The target was a response regulator receiver domain protein from Hoeflea.

Target sequence: MLNLLLIDDDPNQHKILSCFLRKKYGADADFTSALDLDEALAHLAGQSFDVIFLDNRLPPYSDFTETIGGIVDISPDSDIYLISADRDKVSLNLCKSHGIVEMIDKFELREAVSEGLLG

Starting minibinder sequence: MNFSEEFLKELEYYKERIEKAKSKEELLEIMQELLDRAAEAIDSGNQDEEMEEFMDLVKYAFEKAKKQ

Backbone model:
């Protein structure tokens, strides 16, 4: 069972990722949604996740550097991926220094999952 | 699978916009619109097939944007 959390303020992203996961994994993946940081922290307090997708843009915060600390502190065994709509504007070295395993372009997520990002 | 005439016209509309786009910023905007359309297709009757067609166009736009 692969337990996933998506942290993204756009409900459409949750619909799309849920669809990709259902198609690839069926019942072998369990998908949880958080539309803001408070929801994400509530979920993290109640269960563990194998994978966390964190959108770089998460209002009211400017970028992931304002959100990542609280997430990492409560999820030491999770693989955290940063989702960005423009990866050219996000430093990979900065991501990794904050404990993010990799940065993924928002518009390439289907291909990344299909190609085995999550196994 | 038989897509409606309206759906096929919409796919052609987006393909034309991708081919005519002149900047990475324009392509990013089109990609977000397509992603929203893919999400809407999930809510409709032919959700998986129509969603995949929109996502194929996202991939097309993404590959073009990489060359900008």
């Amino acid at each position: 069972m692969l337990n996933l959390l998506l942290i993204d303020d756009d409900p459409n992203q949750h619909k799309i990722l849920s669809c990709f996961l259902r198609k690839k994994y069926g019942a072998d993946a369990d998908f949880t949604s958080a539309l803001d940081l408070d929801e994400a922290l509530a979920h993290l307090a109640g269960q563990s996740f194998d994978v966390i997708f964190l959108d770089n843009r998460l209002p009211p915060y400017s970028d992931f550097t304002e959100t990542i600390g609280g997430i990492v502190d409560i999820s030491p065994d999770s693989d955290i991926y940063l989702i960005s709509a423009d990866r050219d504007k996000v430093s990979l070295n900065l991501c990794k220094s904050h404990g993010i395993v990799e940065m993924i372009d928002k518009f390439e997520l289907r291909e990344a999952v299909s190609e085995g990002l999550l196994g | 699978m038989n897509f409606s005439e309206e759906f096929l016209k919409e796919l052609e509309y987006y393909k034309e916009r991708i081919e005519k786009a002149k900047s990475k910023e324009e392509l990013l905007e089109i990609m977000q619109e397509l992603l929203d359309r893919a999400a809407e297709a999930i809510d409709s009757g032919n959700q998986d097939e129509e969603m995949e067609e929109f996502m194929d166009l996202v991939k097309y736009a993404f590959e073009k944007a990489k060359k900008q």

All structures and binding outcomes here were computed, not measured.

## Design 1

Swapping in V58->W and F62->Y left a far weaker predicted binder than the starting sequence, which remained the baseline. On binder helix 3, W58 still touched target F107, but position 62 shifted there from target D105 and E108. Binder L35 lost F107, suggesting that the larger rings crowded this patch.

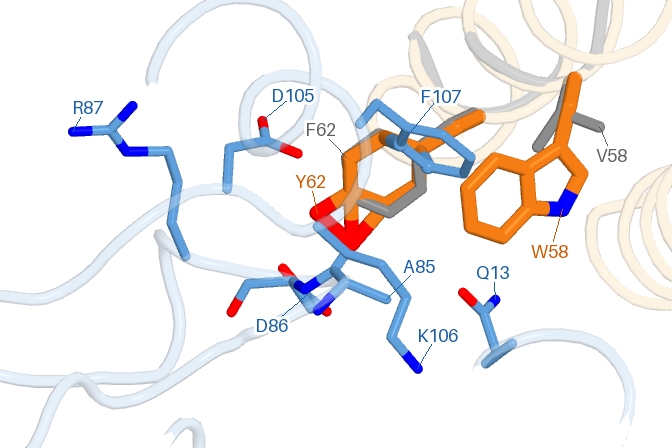
V58->W and F62->Y near target D105 and F107, old binder overlaid on the new pose, with old side chains gray, new ones orange and target residues blue. Here and below, any dashes link polar atoms that lie close in one sampled model; the text follows the consensus of the predictions, so the two can differ.

## Design 2

I42->F with M51->Y: a far worse binder in prediction. Binder I42 had rested against target K15, I16 and C19, and M51 against target F20. The variant could not be placed reliably, so overcrowding along that target helix was only a guess.

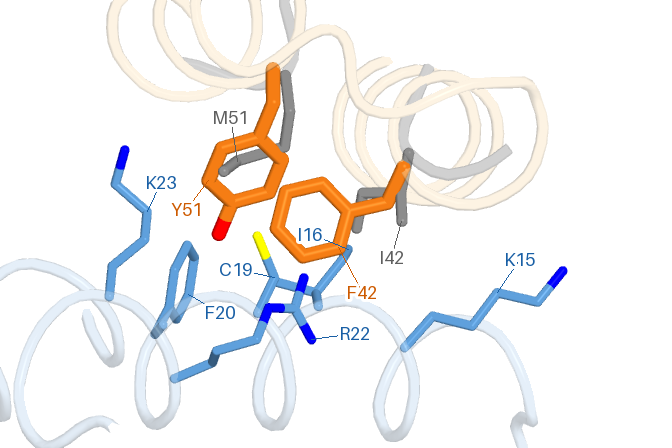
I42->F and M51->Y, overlaid on the baseline pose, near target I16, C19 and F20.

## Design 3

The K24->R, L28->W, A39->T variant showed much poorer predicted binding. Along binder helix 2, R24 lost the salt bridges to target D86 and D88, and W28 lost target F107. These losses probably outweighed a new hydrogen bond from T39 to target N12.

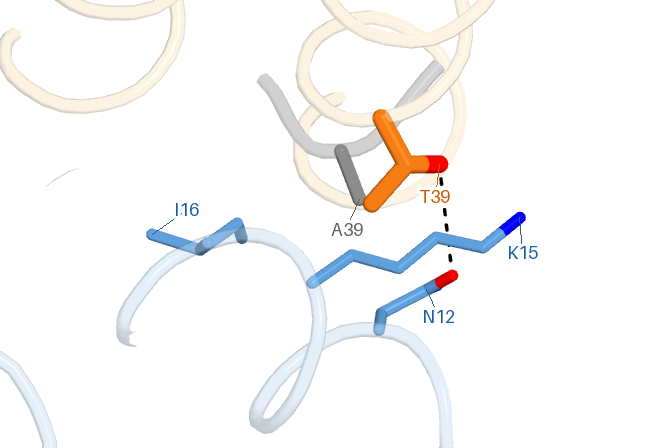
A39->T beside target N12, K15 and I16.

## Design 4

Combining L28->W, M31->Y and E52->Y was a large predicted loss for binding. Binder L28 and M31 had packed against target F107, while E52 paired with target K23 and R110. No dependable complex emerged, though uncharged tyrosine could not have preserved those salt bridges.

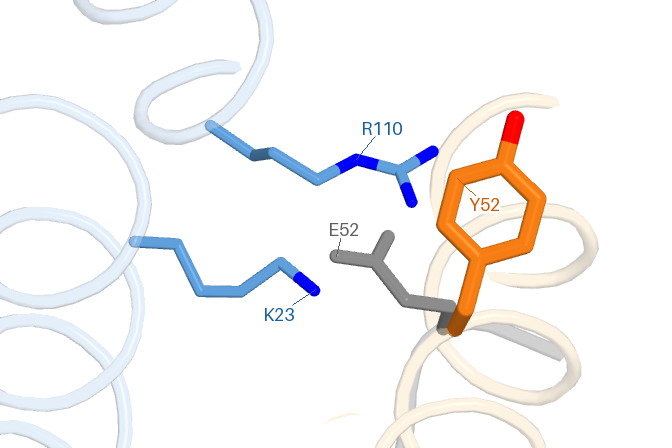
E52->Y, overlaid on the baseline pose, near target K23 and R110.

## Design 5

Introducing L28->R, A39->Q and F62->H left the binder far weaker in prediction. Its placement was uncertain. All three mutations put polar groups where nonpolar side chains had met the target, plausibly spoiling the packing at target F107, I16 and their neighbors.

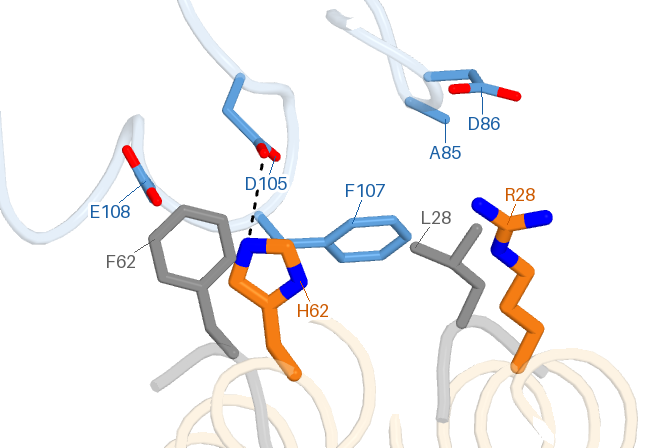
L28->R and F62->H near target D86, D105, F107 and E108.

## Design 6

K59->R with F62->N: a better predicted binder, and the new baseline. Where F62 had merely leaned on target D105 and E108, N62 hydrogen-bonded to both, and binder K66 gained a salt bridge to E108. R59 only grazed target R110 and E111. An amide probably suited this acidic patch better than a phenyl ring, although neither mutation was tested alone.

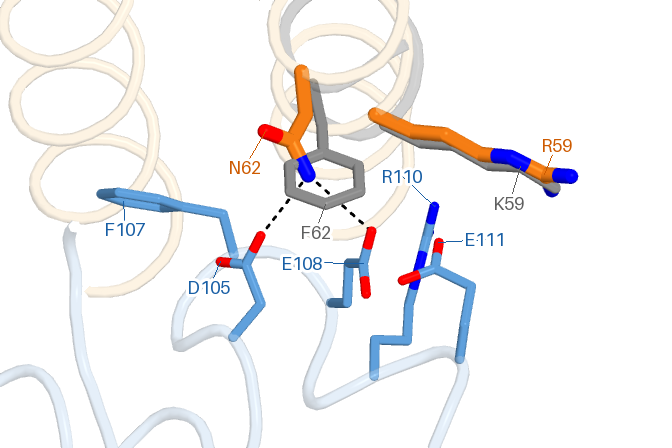
K59->R and F62->N near target D105, E108, R110 and E111.

## Design 7

The I42->F, D48->Q, D56->A variant showed far poorer computed binding. Removing the binder's acids broke salt bridges from D48 to target K23 and from D56 to target R110. F42 also lost isoleucine's contact with target I16, so both charge and shape may have mattered.

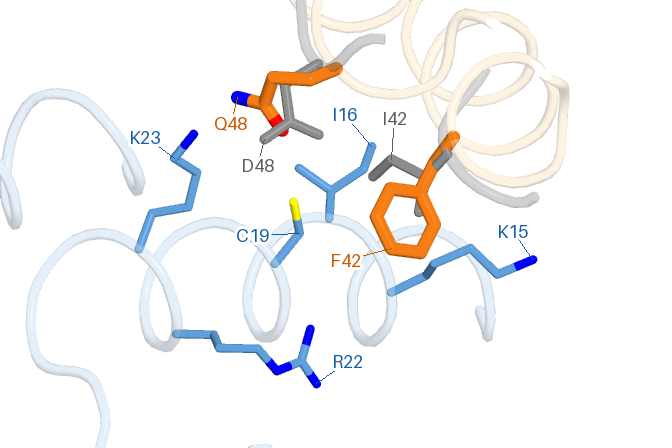
I42->F and D48->Q near target K15, I16, C19 and K23.

## Design 8

L35->I plus D56->E was a predicted loss for binding. I35 kept target I16 and F107 but exchanged K106 for Q13. E56 lost the salt bridge to target R110 despite retaining its charge, suggesting that side-chain length mattered there.

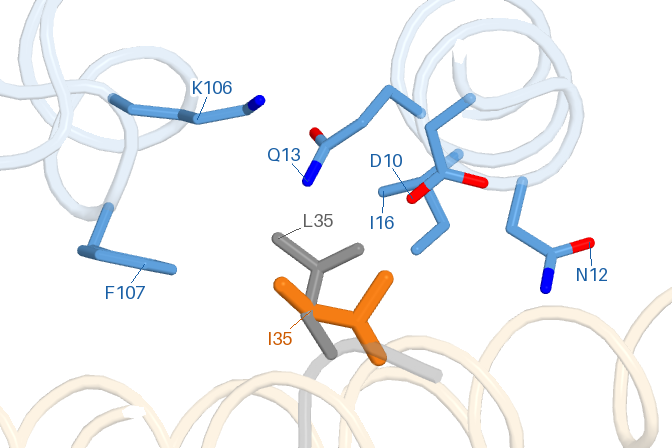
L35->I among target Q13, I16, K106 and F107.

## Design 9

Swapping in L34->I, L35->Q and M55->F gave a stronger predicted binder, which became the baseline. Q35 stayed against target I16 and F107 and added a hydrogen bond to Q13. F55 gave up a backbone hydrogen bond to target R110 but packed across I16, F20 and R110, plausibly covering that hydrophobic patch more fully. Binder position 34 stayed off the interface. The individual contributions were not separated.

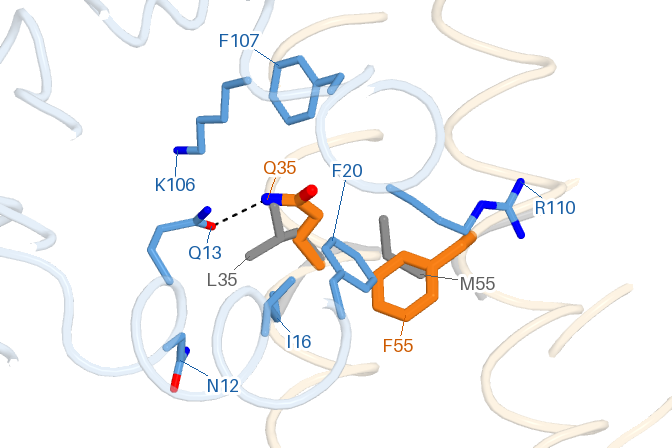
L35->Q and M55->F near target Q13, I16, F20, F107 and R110.

## Design 10

M31->A, Q35->K, E52->D and F55->M: a worse binder by prediction. A31, K35 and D52 kept their predecessors' target partners, whereas M55 no longer reached target I16. That fitted a preference for the ring at binder position 55, though a lysine charge beside target I16 and F107 could also have hurt.

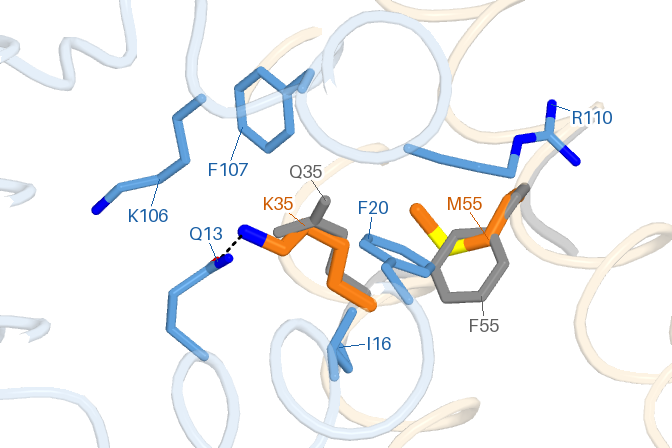
Q35->K and F55->M near target Q13, I16, F20 and F107.

## Design 11

The Q35->I, A39->I, D56->A variant showed much poorer modelled binding and no trustworthy docking arrangement. It removed the groups that had bonded to target Q13 and R110, and added bulk where alanine had sat against target N12 and I16. Any of these could have contributed.

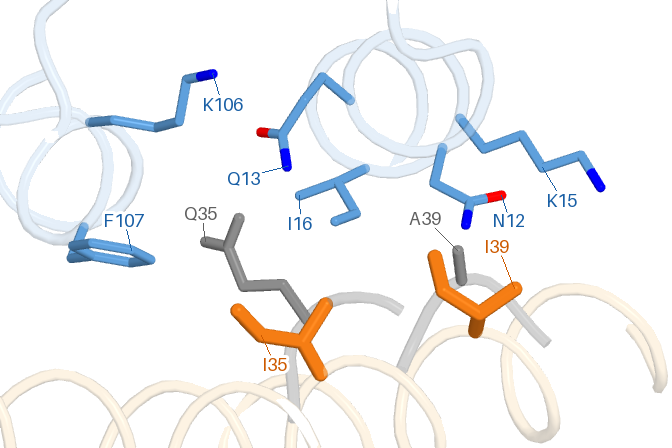
Q35->I and A39->I near target N12, Q13 and I16.

## Design 12

E52->D with E63->Q was roughly binding-neutral in prediction and was not kept. D52 preserved the salt bridges to target K23 and R110 and added a backbone hydrogen bond to R110. Q63 removed a negative charge near target E108, without evident benefit.

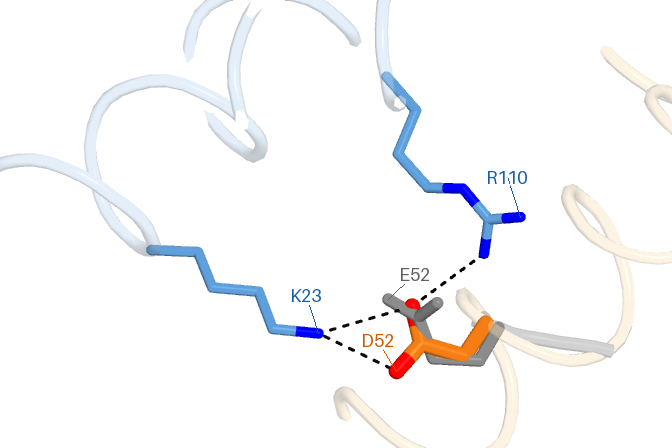
E52->D beside target K23 and R110.

## Design 13

Introducing K24->L, D43->S, E52->Y and K66->D left a far weaker predicted binder, with no reliable pose. Each original residue had formed salt bridges: K24 with target D86 and D88, D43 with target K15, E52 with target K23 and R110, and K66 with target E108. Lost charge complementarity was the likely cause.

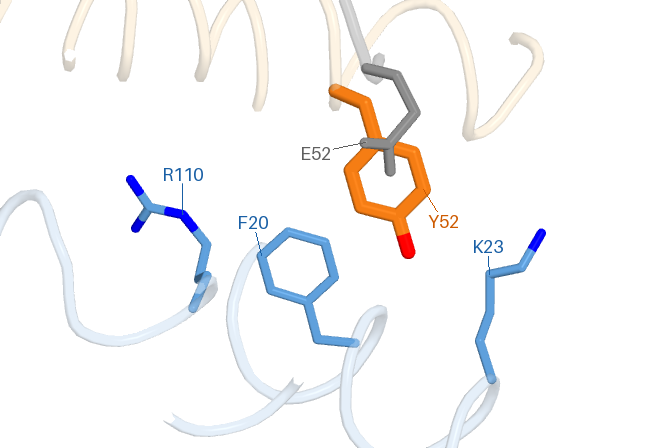
E52->Y near target F20, K23 and R110.

## Design 14

M31->A, Q35->M and E40->D: little change in predicted binding, so the baseline stood. A31 still touched target F107, and binder position 40 remained out of contact. M35 kept target I16 and F107 without the Q13 hydrogen bond, suggesting that bond was dispensable.

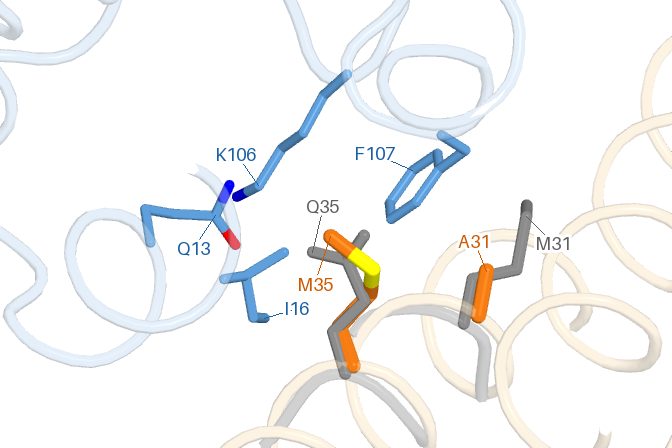
M31->A and Q35->M near target Q13, I16 and F107.

## Design 15

The E5->P, E52->D variant showed essentially unchanged predicted binding and was set aside. Position 5, on binder helix 1, made no lasting target contact. D52 again held target K23 and R110, and its extra backbone hydrogen bond brought no clear gain.

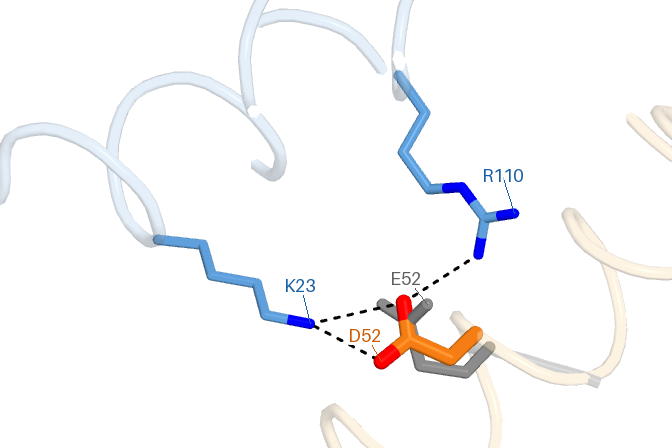
E52->D with target K23 and R110.

## Design 16

Combining M1->S, E5->P, M51->L and E52->D was a predicted gain for binding, and all four entered the baseline. Comparison with design 15 pointed to S1, L51 or their interplay with the other mutations. S1 had no stable target contact, and L51 only brushed target C19 where M51 had touched nothing steadily, so the contacts did not explain the gain.

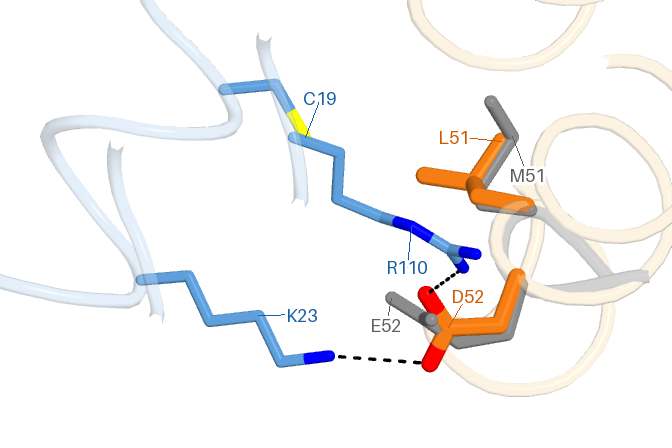
M51->L and E52->D near target C19, K23 and R110.

## Design 17

Swapping in K24->R and D36->E left an about equally good predicted binder, and neither was adopted. R24 paired with target D86 but lost D88. E36 escaped the like charge of target D10 but gave up the hydrogen bond to N12, so these effects may have canceled.

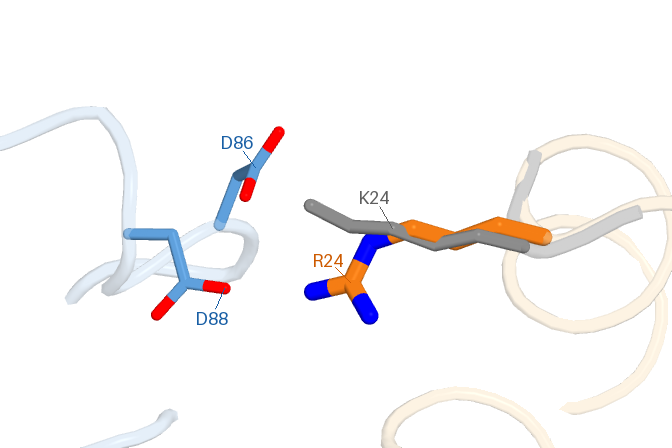
K24->R beside target D86 and D88.

## The best design

Design 16 was best overall, predicted to bind far better than the start. It carried M1->S, E5->P, L34->I, L35->Q, M51->L, E52->D, M55->F, K59->R and F62->N.

Final sequence: SNFSPEFLKELEYYKERIEKAKSKEELLEIMQEIQDRAAEAIDSGNQDEELDEFFDLVRYANEKAKKQ

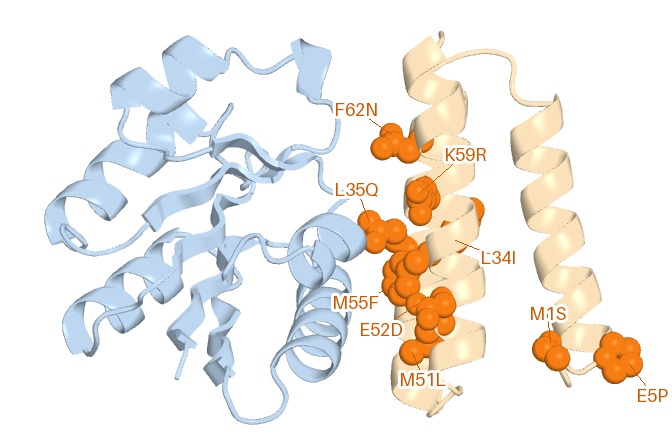
The final complex, with the target pale blue, the binder pale orange and side chains differing from the start as orange spheres.

## What the predictions favored

The predictions favored binder helices 2 and 3 covering target I16, F20 and F107. Binder L28, M31 and V58 met F107, with alanine tolerated at 31. Glutamine or methionine at 35 spanned target I16 and F107, while a small A39, aliphatic I42 and aromatic F55 lined the target helix bearing I16.

Around this core, they favored matched polar groups: a positive residue at binder 24 for target D86, D43 for target K15, either acid at 52 for target K23 and R110, and aspartate at 56 for R110. Binder Q32, N62 and K66 engaged target K106, D105 and E108, respectively.

They disfavored removing the acids at binder 52 or 56, isoleucine at 35, enlarging 39, and aromatic bulk at 28, 31, 42, 51 or 58. These mutations always came with others, so each warning remained an inference.